Biochemist: Our target is a DUF86 domain-containing protein from Candidatus Woesearchaeota, and the binder is a 69-residue minibinder.

Target sequence: MKDSLEKANDELKRVDHLIYVSLKYTRTCDIFKSILERMISSIEFMLDALLINLQEQNKIEEIPQQPIAKSNIAKEHYDDEVIREMAGLLVRLRQINRAPFERAREFRRHVTMTVKLESEIIEINIDNITEYYKKIKDYYAYVNKMFGEEE

Starting design: QPRVTQEDVENYKARIKRTEGLRSNPEGAQFLRQMTGKKDMSPAQAVEYDLSYYRKVLAEYEAALAAQQ

How does this design sit on the target?

Structural biologist: Every structure and binding outcome here comes from prediction, with no measurement behind it. On the binder's first helix, Asp8, Arg15 and Arg18 form salt bridges with the target's Lys145, Asp138 and Glu131, respectively, and Tyr12 rests against that same aspartate. On its second, Phe31, Gln34 and Met35 cover a target patch that includes Ile96, Ile122 and Tyr132. On its third, Tyr53 lies across the target's Glu81, Val82 and Glu85, while Val57 and Tyr61 meet target Tyr142.

Biochemist: What happens with asparagine in place of the binder's Arg18, serine in place of Asp50 and tyrosine in place of Glu60?

Structural biologist: The combination is predicted to be beneficial and becomes the working design. Position 18 gives up its salt bridge to target Glu131 but no longer holds a positive charge near target Lys134. Ser50 removes a negative charge near target Glu85, and Tyr60 packs against target Tyr142, which Glu60 only grazed. Less repulsion and better packing may both help, though no swap can be credited individually.

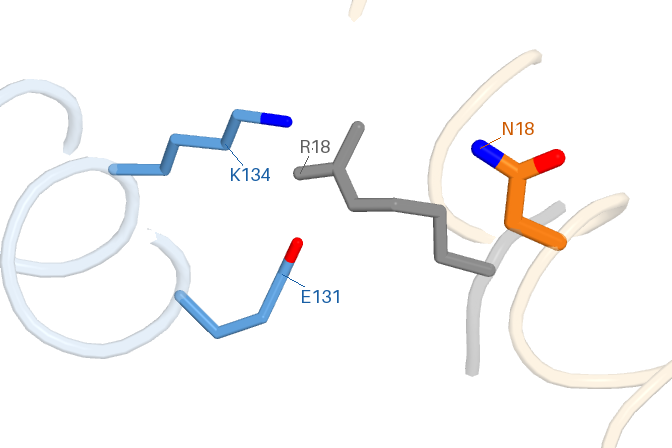
Asparagine in place of Arg18 near target Glu131 and Lys134, with the old side chain gray, the new one orange and target residues blue. The close-ups each come from a single predicted structure, whose polar contacts are dashed; the text follows the consensus of the predictions, so the two can differ.

Biochemist: And threonine in place of Val4, methionine in place of Gln34 and phenylalanine in place of Tyr53?

Structural biologist: The modelled interaction gets much weaker, with no reliable placement of the binder. Val4, in a loop, only brushes target Lys145, whereas Gln34 contacts target Arg92 and Ile122, and Tyr53 is well engaged. The two helix swaps seem likelier culprits, but their effects can't be separated.

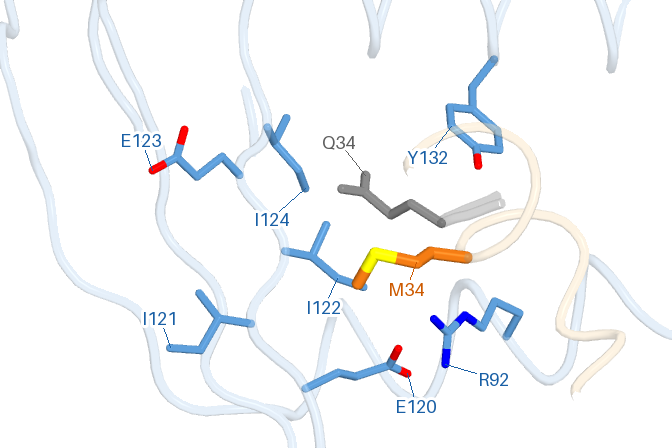
Methionine in place of Gln34, with target residues including Arg92, Glu120 and Ile122.

Biochemist: What about tryptophan in place of Tyr53, by itself?

Structural biologist: That is strongly disfavored by the calculation. Tyrosine fits against the target's Glu81, Val82 and Glu85, and with tryptophan no convincing complex emerges. The double ring may be the wrong shape for that stretch of helix.

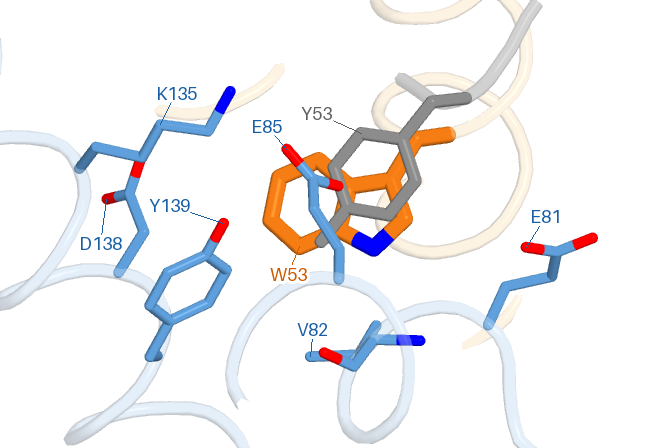
Tryptophan in place of Tyr53, with target residues including Glu81, Val82 and Glu85.

Biochemist: Take aspartate in place of Phe31, proline in place of Gln34 and glutamate in place of Lys56.

Structural biologist: This variant is predicted to be highly deleterious, and its binding mode is uncertain. Each swap has a plausible cost. Aspartate removes the ring lying against target Asn128, Glu131 and Tyr132, proline may distort the binder's second helix, and glutamate reverses a charge that pairs with target Glu81.

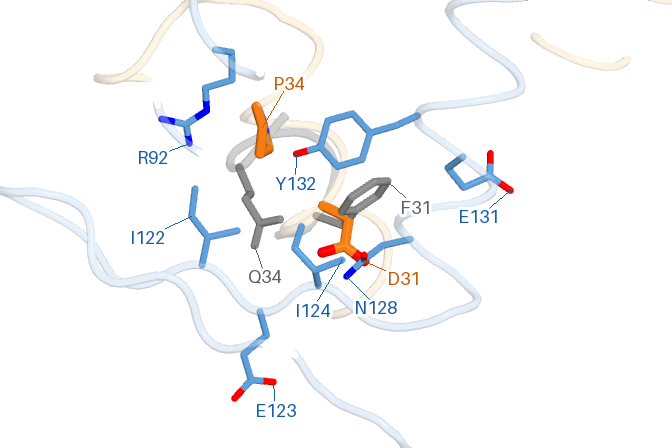
Aspartate in place of Phe31 and proline in place of Gln34, overlaid on the earlier pose near target Arg92, Ile122 and Tyr132.

Biochemist: How about phenylalanine in place of Arg3, alanine in place of Val4 and glutamate in place of Arg15?

Structural biologist: Together they are predicted to weaken binding greatly, leaving no dependable arrangement. The two loop residues only skim target Lys145, but Arg15 forms a salt bridge with target Asp138. Setting one acid against another is my main suspect, although this variant doesn't isolate it.

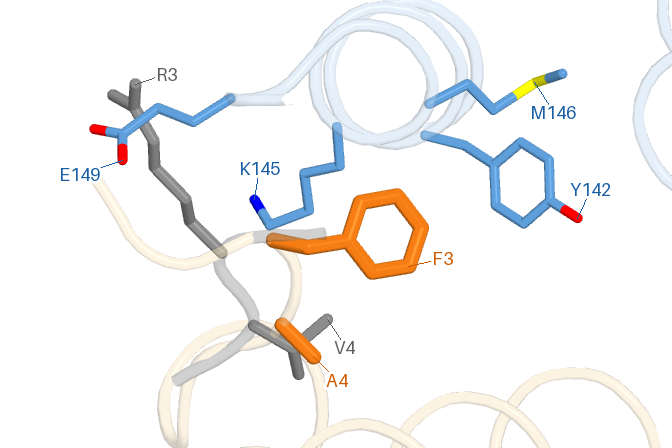
Phenylalanine in place of Arg3 and alanine in place of Val4, overlaid on the earlier pose near target Tyr142 and Lys145.

Biochemist: What does phenylalanine in place of Met35 do?

Structural biologist: It makes the modelled interaction far weaker. In the working design, Met35 nestles against target Tyr132 and Lys135, while the variant has no well-defined position. A rigid ring perhaps cannot follow the contour that flexible methionine does.

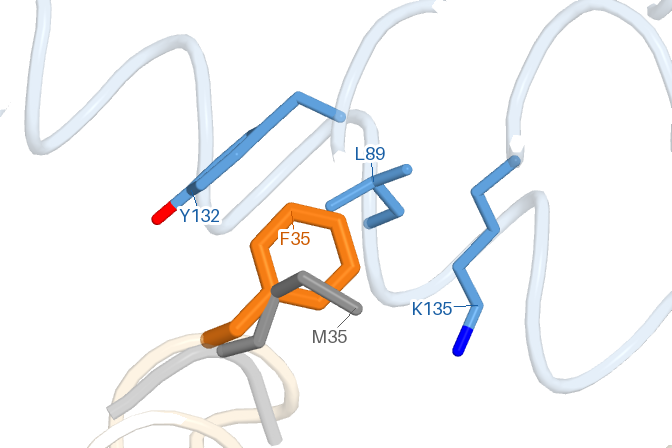
Phenylalanine in place of Met35, with target Leu89, Tyr132 and Lys135.

Biochemist: And isoleucine in place of Gln1, tryptophan in place of Tyr53 and phenylalanine in place of Tyr61?

Structural biologist: The calculation heavily disfavors that set and gives no trustworthy complex. Gln1 hardly reaches the target's C-terminal end, and Tyr61 leans on target Tyr142. Trp53 alone already produces a large predicted loss, so we learn little about the other swaps.

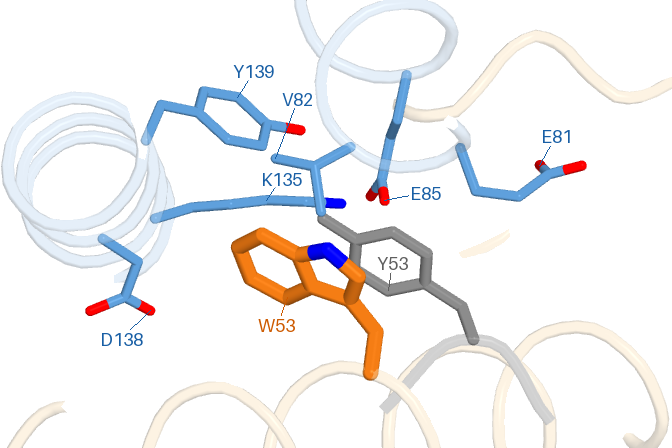
Tryptophan in place of Tyr53, with target residues including Glu81, Glu85 and Tyr139.

Biochemist: What about isoleucine in place of Phe31?

Structural biologist: It is predicted to weaken binding. Ile31 still touches target Asn128 and Glu131 but loses target Tyr132, and a new hydrogen bond from binder Lys39 to target Ser119 doesn't compensate. I infer that hydrophobicity alone is insufficient here, and that the phenyl ring's reach matters.

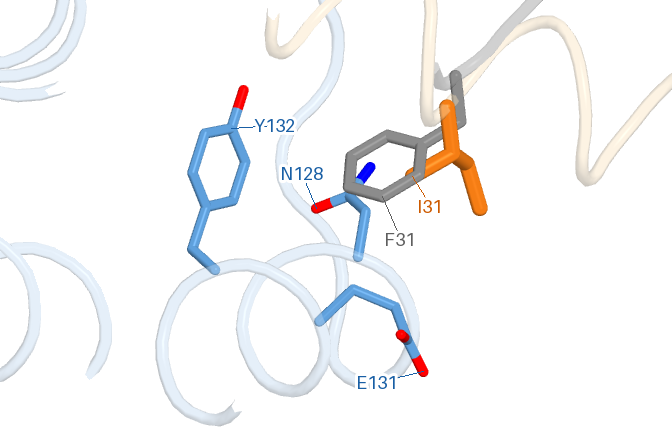
Isoleucine in place of Phe31, with target Asn128, Glu131 and Tyr132.

Biochemist: And glutamine in place of Tyr53?

Structural biologist: That swap is predicted to be strongly deleterious. Tyrosine's broad packing shrinks to a glancing contact with target Glu81, and the binder shifts. Some contacts appear, including binder Met35 against target Ile96, while others vanish, including binder Tyr49's hydrogen bond to target Glu85. The tyrosine seems to help seat the third helix.

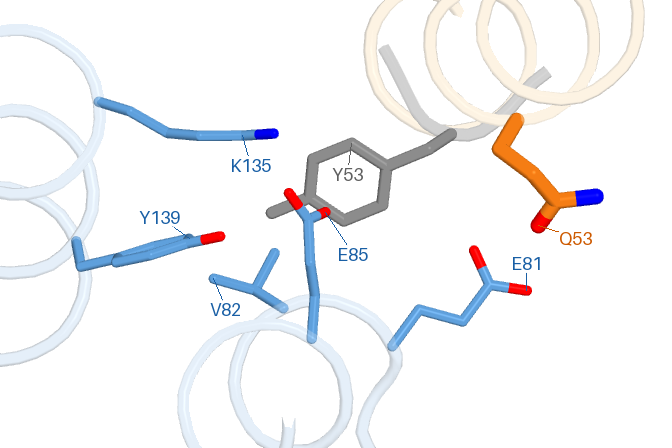
Glutamine in place of Tyr53, with target residues including Glu81, Val82 and Glu85.

Biochemist: What does leucine in place of Gln34 do?

Structural biologist: The modelled interaction gets stronger, so Leu34 joins the working design. It keeps the backbone hydrogen bond to target Arg92 and the packing against target Ile122, and adds contact with target Glu120. A nonpolar side chain probably suits that isoleucine better than an amide does. Elsewhere, binder Arg15 gains a salt bridge to target Glu131 and a hydrogen bond to the backbone of target Lys134, though binder Pro2, Phe31 and Met35 lose some packing.

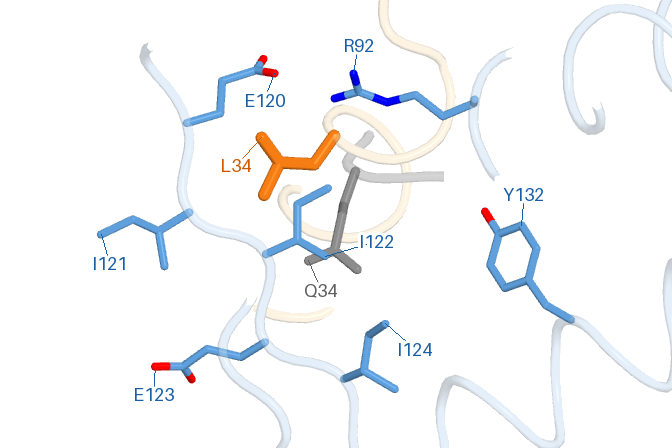
Leucine in place of Gln34, with target residues including Arg92, Glu120 and Ile122.

Biochemist: How does proline in place of Met35 fare?

Structural biologist: It is sharply disfavored by the calculation, which cannot place the binder with confidence. Met35 now lies against target Ile96 and Tyr132. Proline lacks both that reach and a backbone amide hydrogen, so it may damage the packing and the helix together.

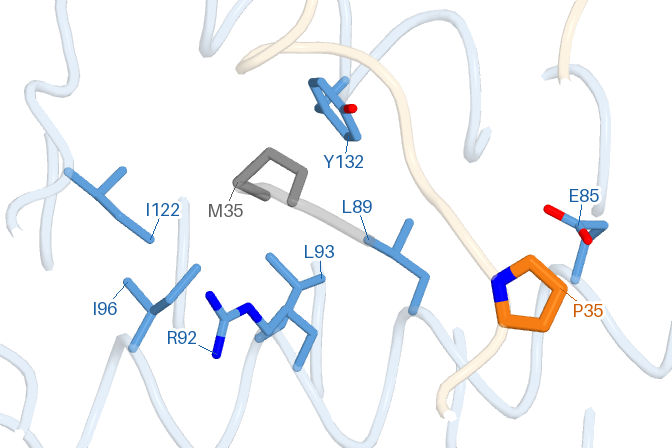
Proline in place of Met35, overlaid on the earlier pose near target Leu89, Ile96 and Tyr132.

Biochemist: And tyrosine in place of Met35?

Structural biologist: Predicted binding is again much weaker, with no settled binding mode. The space beside target Ile96 and Tyr132 is probably ill suited to a broad ring with a polar tip.

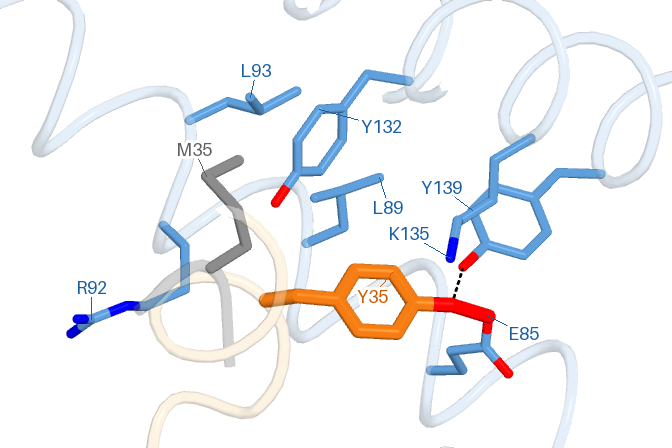
Tyrosine in place of Met35, with target residues including Leu89, Leu93 and Tyr132.

Biochemist: Consider tyrosine in place of Phe31, tyrosine in place of Leu32 and alanine in place of Tyr53.

Structural biologist: That variant is predicted to be very deleterious, and its contacts can't be read reliably. Phe31 currently meets target Ile122, Asn128 and Tyr132, while Leu32 is marginal to the interface. Larger residues might crowd that area, and alanine removes the ring covering target Val82, but the blame can't be apportioned.

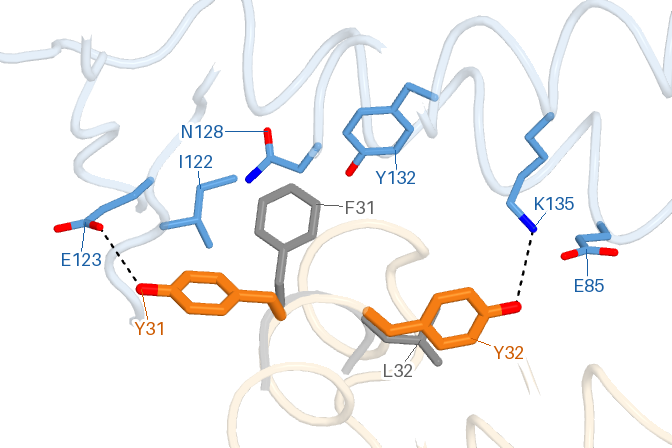
Tyrosines in place of Phe31 and Leu32, with target residues including Ile122, Asn128 and Tyr132.

Biochemist: What about leucine in place of Met35?

Structural biologist: Even this conservative swap is predicted to weaken binding severely, with no clear docking position. Leucine is hydrophobic and similar in size, but branched. Methionine's slender, flexible chain may be what fits against target Ile96 and Tyr132, which would also account for the ring-containing replacements.

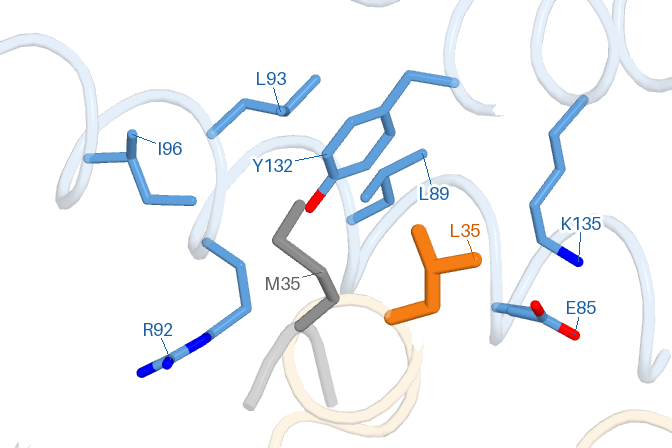
Leucine in place of Met35, with target residues including Leu89, Ile96 and Tyr132.

Biochemist: And leucine in place of Tyr12?

Structural biologist: The modelled interaction becomes far weaker. Tyr12 rests on target Asp138, whereas leucine finds no lasting partner. The binder moves, losing Arg33's salt bridge to target Glu120 and Tyr49's contacts with target Glu85. This suggests that the first-helix ring helps orient the other helices too.

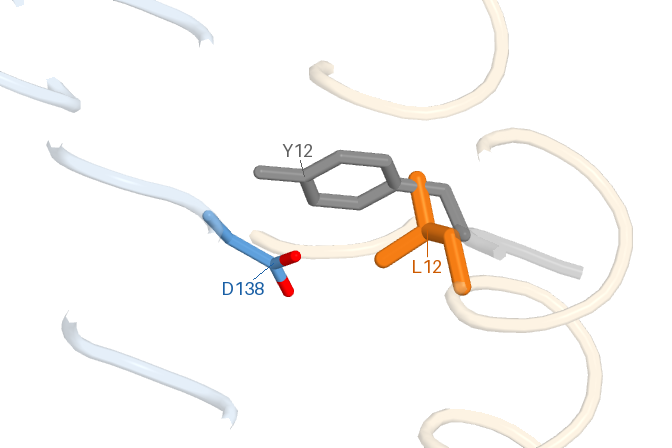
Leucine in place of Tyr12, with target Asp138.

Biochemist: What happens with leucine in place of Lys39?

Structural biologist: The calculation strongly disfavors it and yields no credible complex. Lys39 sits in a binder loop and only grazes target Ser119, so its contacts don't explain a loss this large.

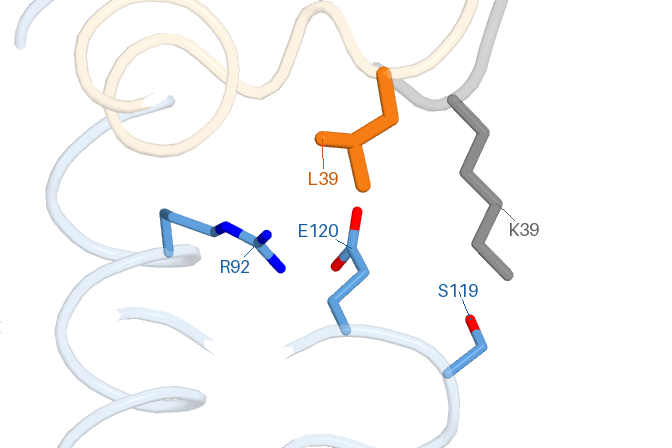
Leucine in place of Lys39, overlaid on the earlier pose near target Arg92, Ser119 and Glu120.

Biochemist: How does phenylalanine in place of Met35 fare with Leu34 beside it?

Structural biologist: It is still predicted to be highly deleterious. Methionine's packing against target Ile96 and Tyr132 gives way to an uncertain arrangement, so the new neighbor apparently does nothing to accommodate the ring.

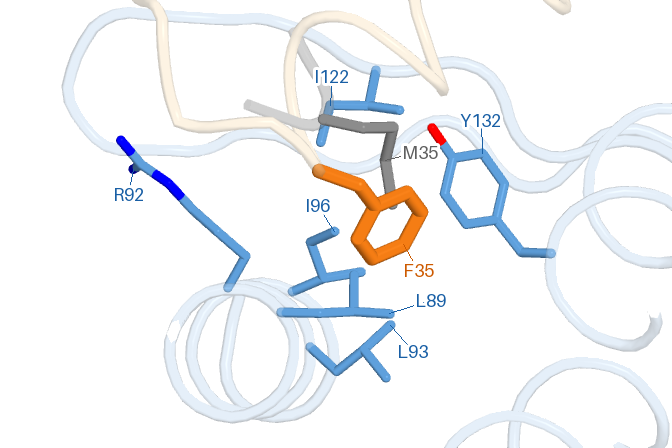
Phenylalanine in place of Met35, with target residues including Leu93, Ile96 and Tyr132.

Biochemist: And tryptophan in place of Gly37, histidine in place of Lys56 and methionine in place of Tyr61?

Structural biologist: These are predicted to weaken binding greatly, and the binder's position is unresolved. Tryptophan adds bulk to a loop just touching target Arg92, mostly uncharged histidine would likely lose the salt bridge to target Glu81, and methionine removes a ring from beside target Tyr142. Any of them could contribute.

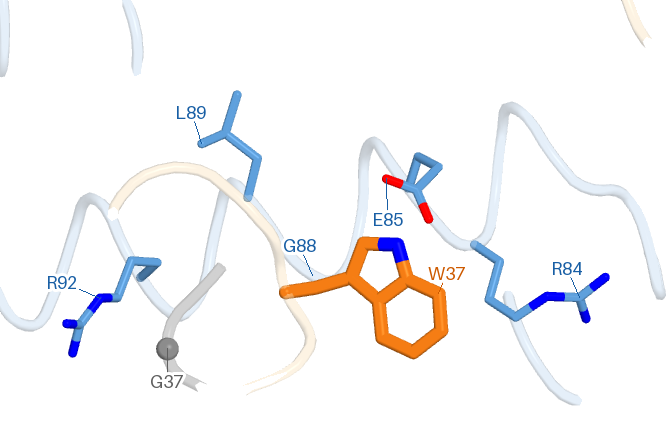
Tryptophan in place of Gly37, overlaid on the earlier pose near target Gly88, Leu89 and Arg92.

Biochemist: Which design comes out best overall?

Structural biologist: The working design carrying Asn18, Leu34, Ser50 and Tyr60. It is predicted to bind far better than the starting design, and its interface is modelled with confidence.

Final sequence: QPRVTQEDVENYKARIKNTEGLRSNPEGAQFLRLMTGKKDMSPAQAVEYSLSYYRKVLAYYEAALAAQQ

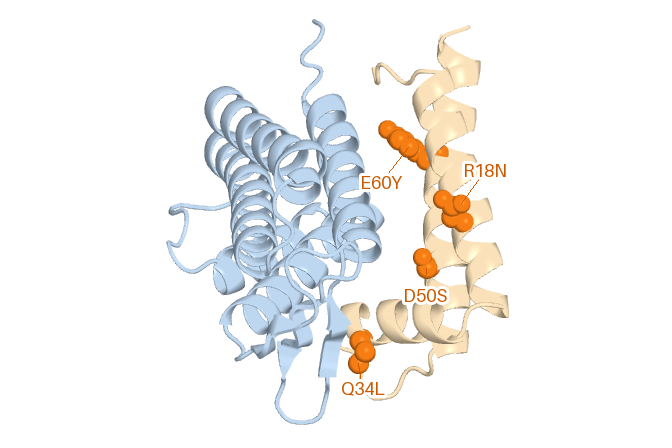
The whole final complex, with the target pale blue, the binder pale orange and side chains that differ from the start as orange spheres.

Biochemist: So what does this target want from a binder?

Structural biologist: The predictions favor a closely fitted nonpolar group on the binder's second helix: phenylalanine at 31, leucine at 34 and flexible methionine at 35, covering target Ile96, Ile122 and Tyr132. They also favor tyrosines at binder positions 12 and 53, against target Asp138 and the Val82 region, respectively. The best design adds Tyr60 alongside Tyr61 on target Tyr142, and matches charges: binder Asp8 with target Lys145, Arg15 with target Glu131 and Asp138, Arg33 with target Glu120, and Lys56 with target Glu81. Those features, like neutral residues at 18 and 50, are not tested individually.

The calculations argue against rings or leucine at binder position 35, isoleucine at 31, tryptophan or glutamine at 53, and leucine at 12 or 39. Proline in the second helix also looks costly, as do reversed salt-bridge charges, though those appear only in combined swaps. At the main packing positions, the predictions favor a particular side-chain shape over hydrophobicity alone.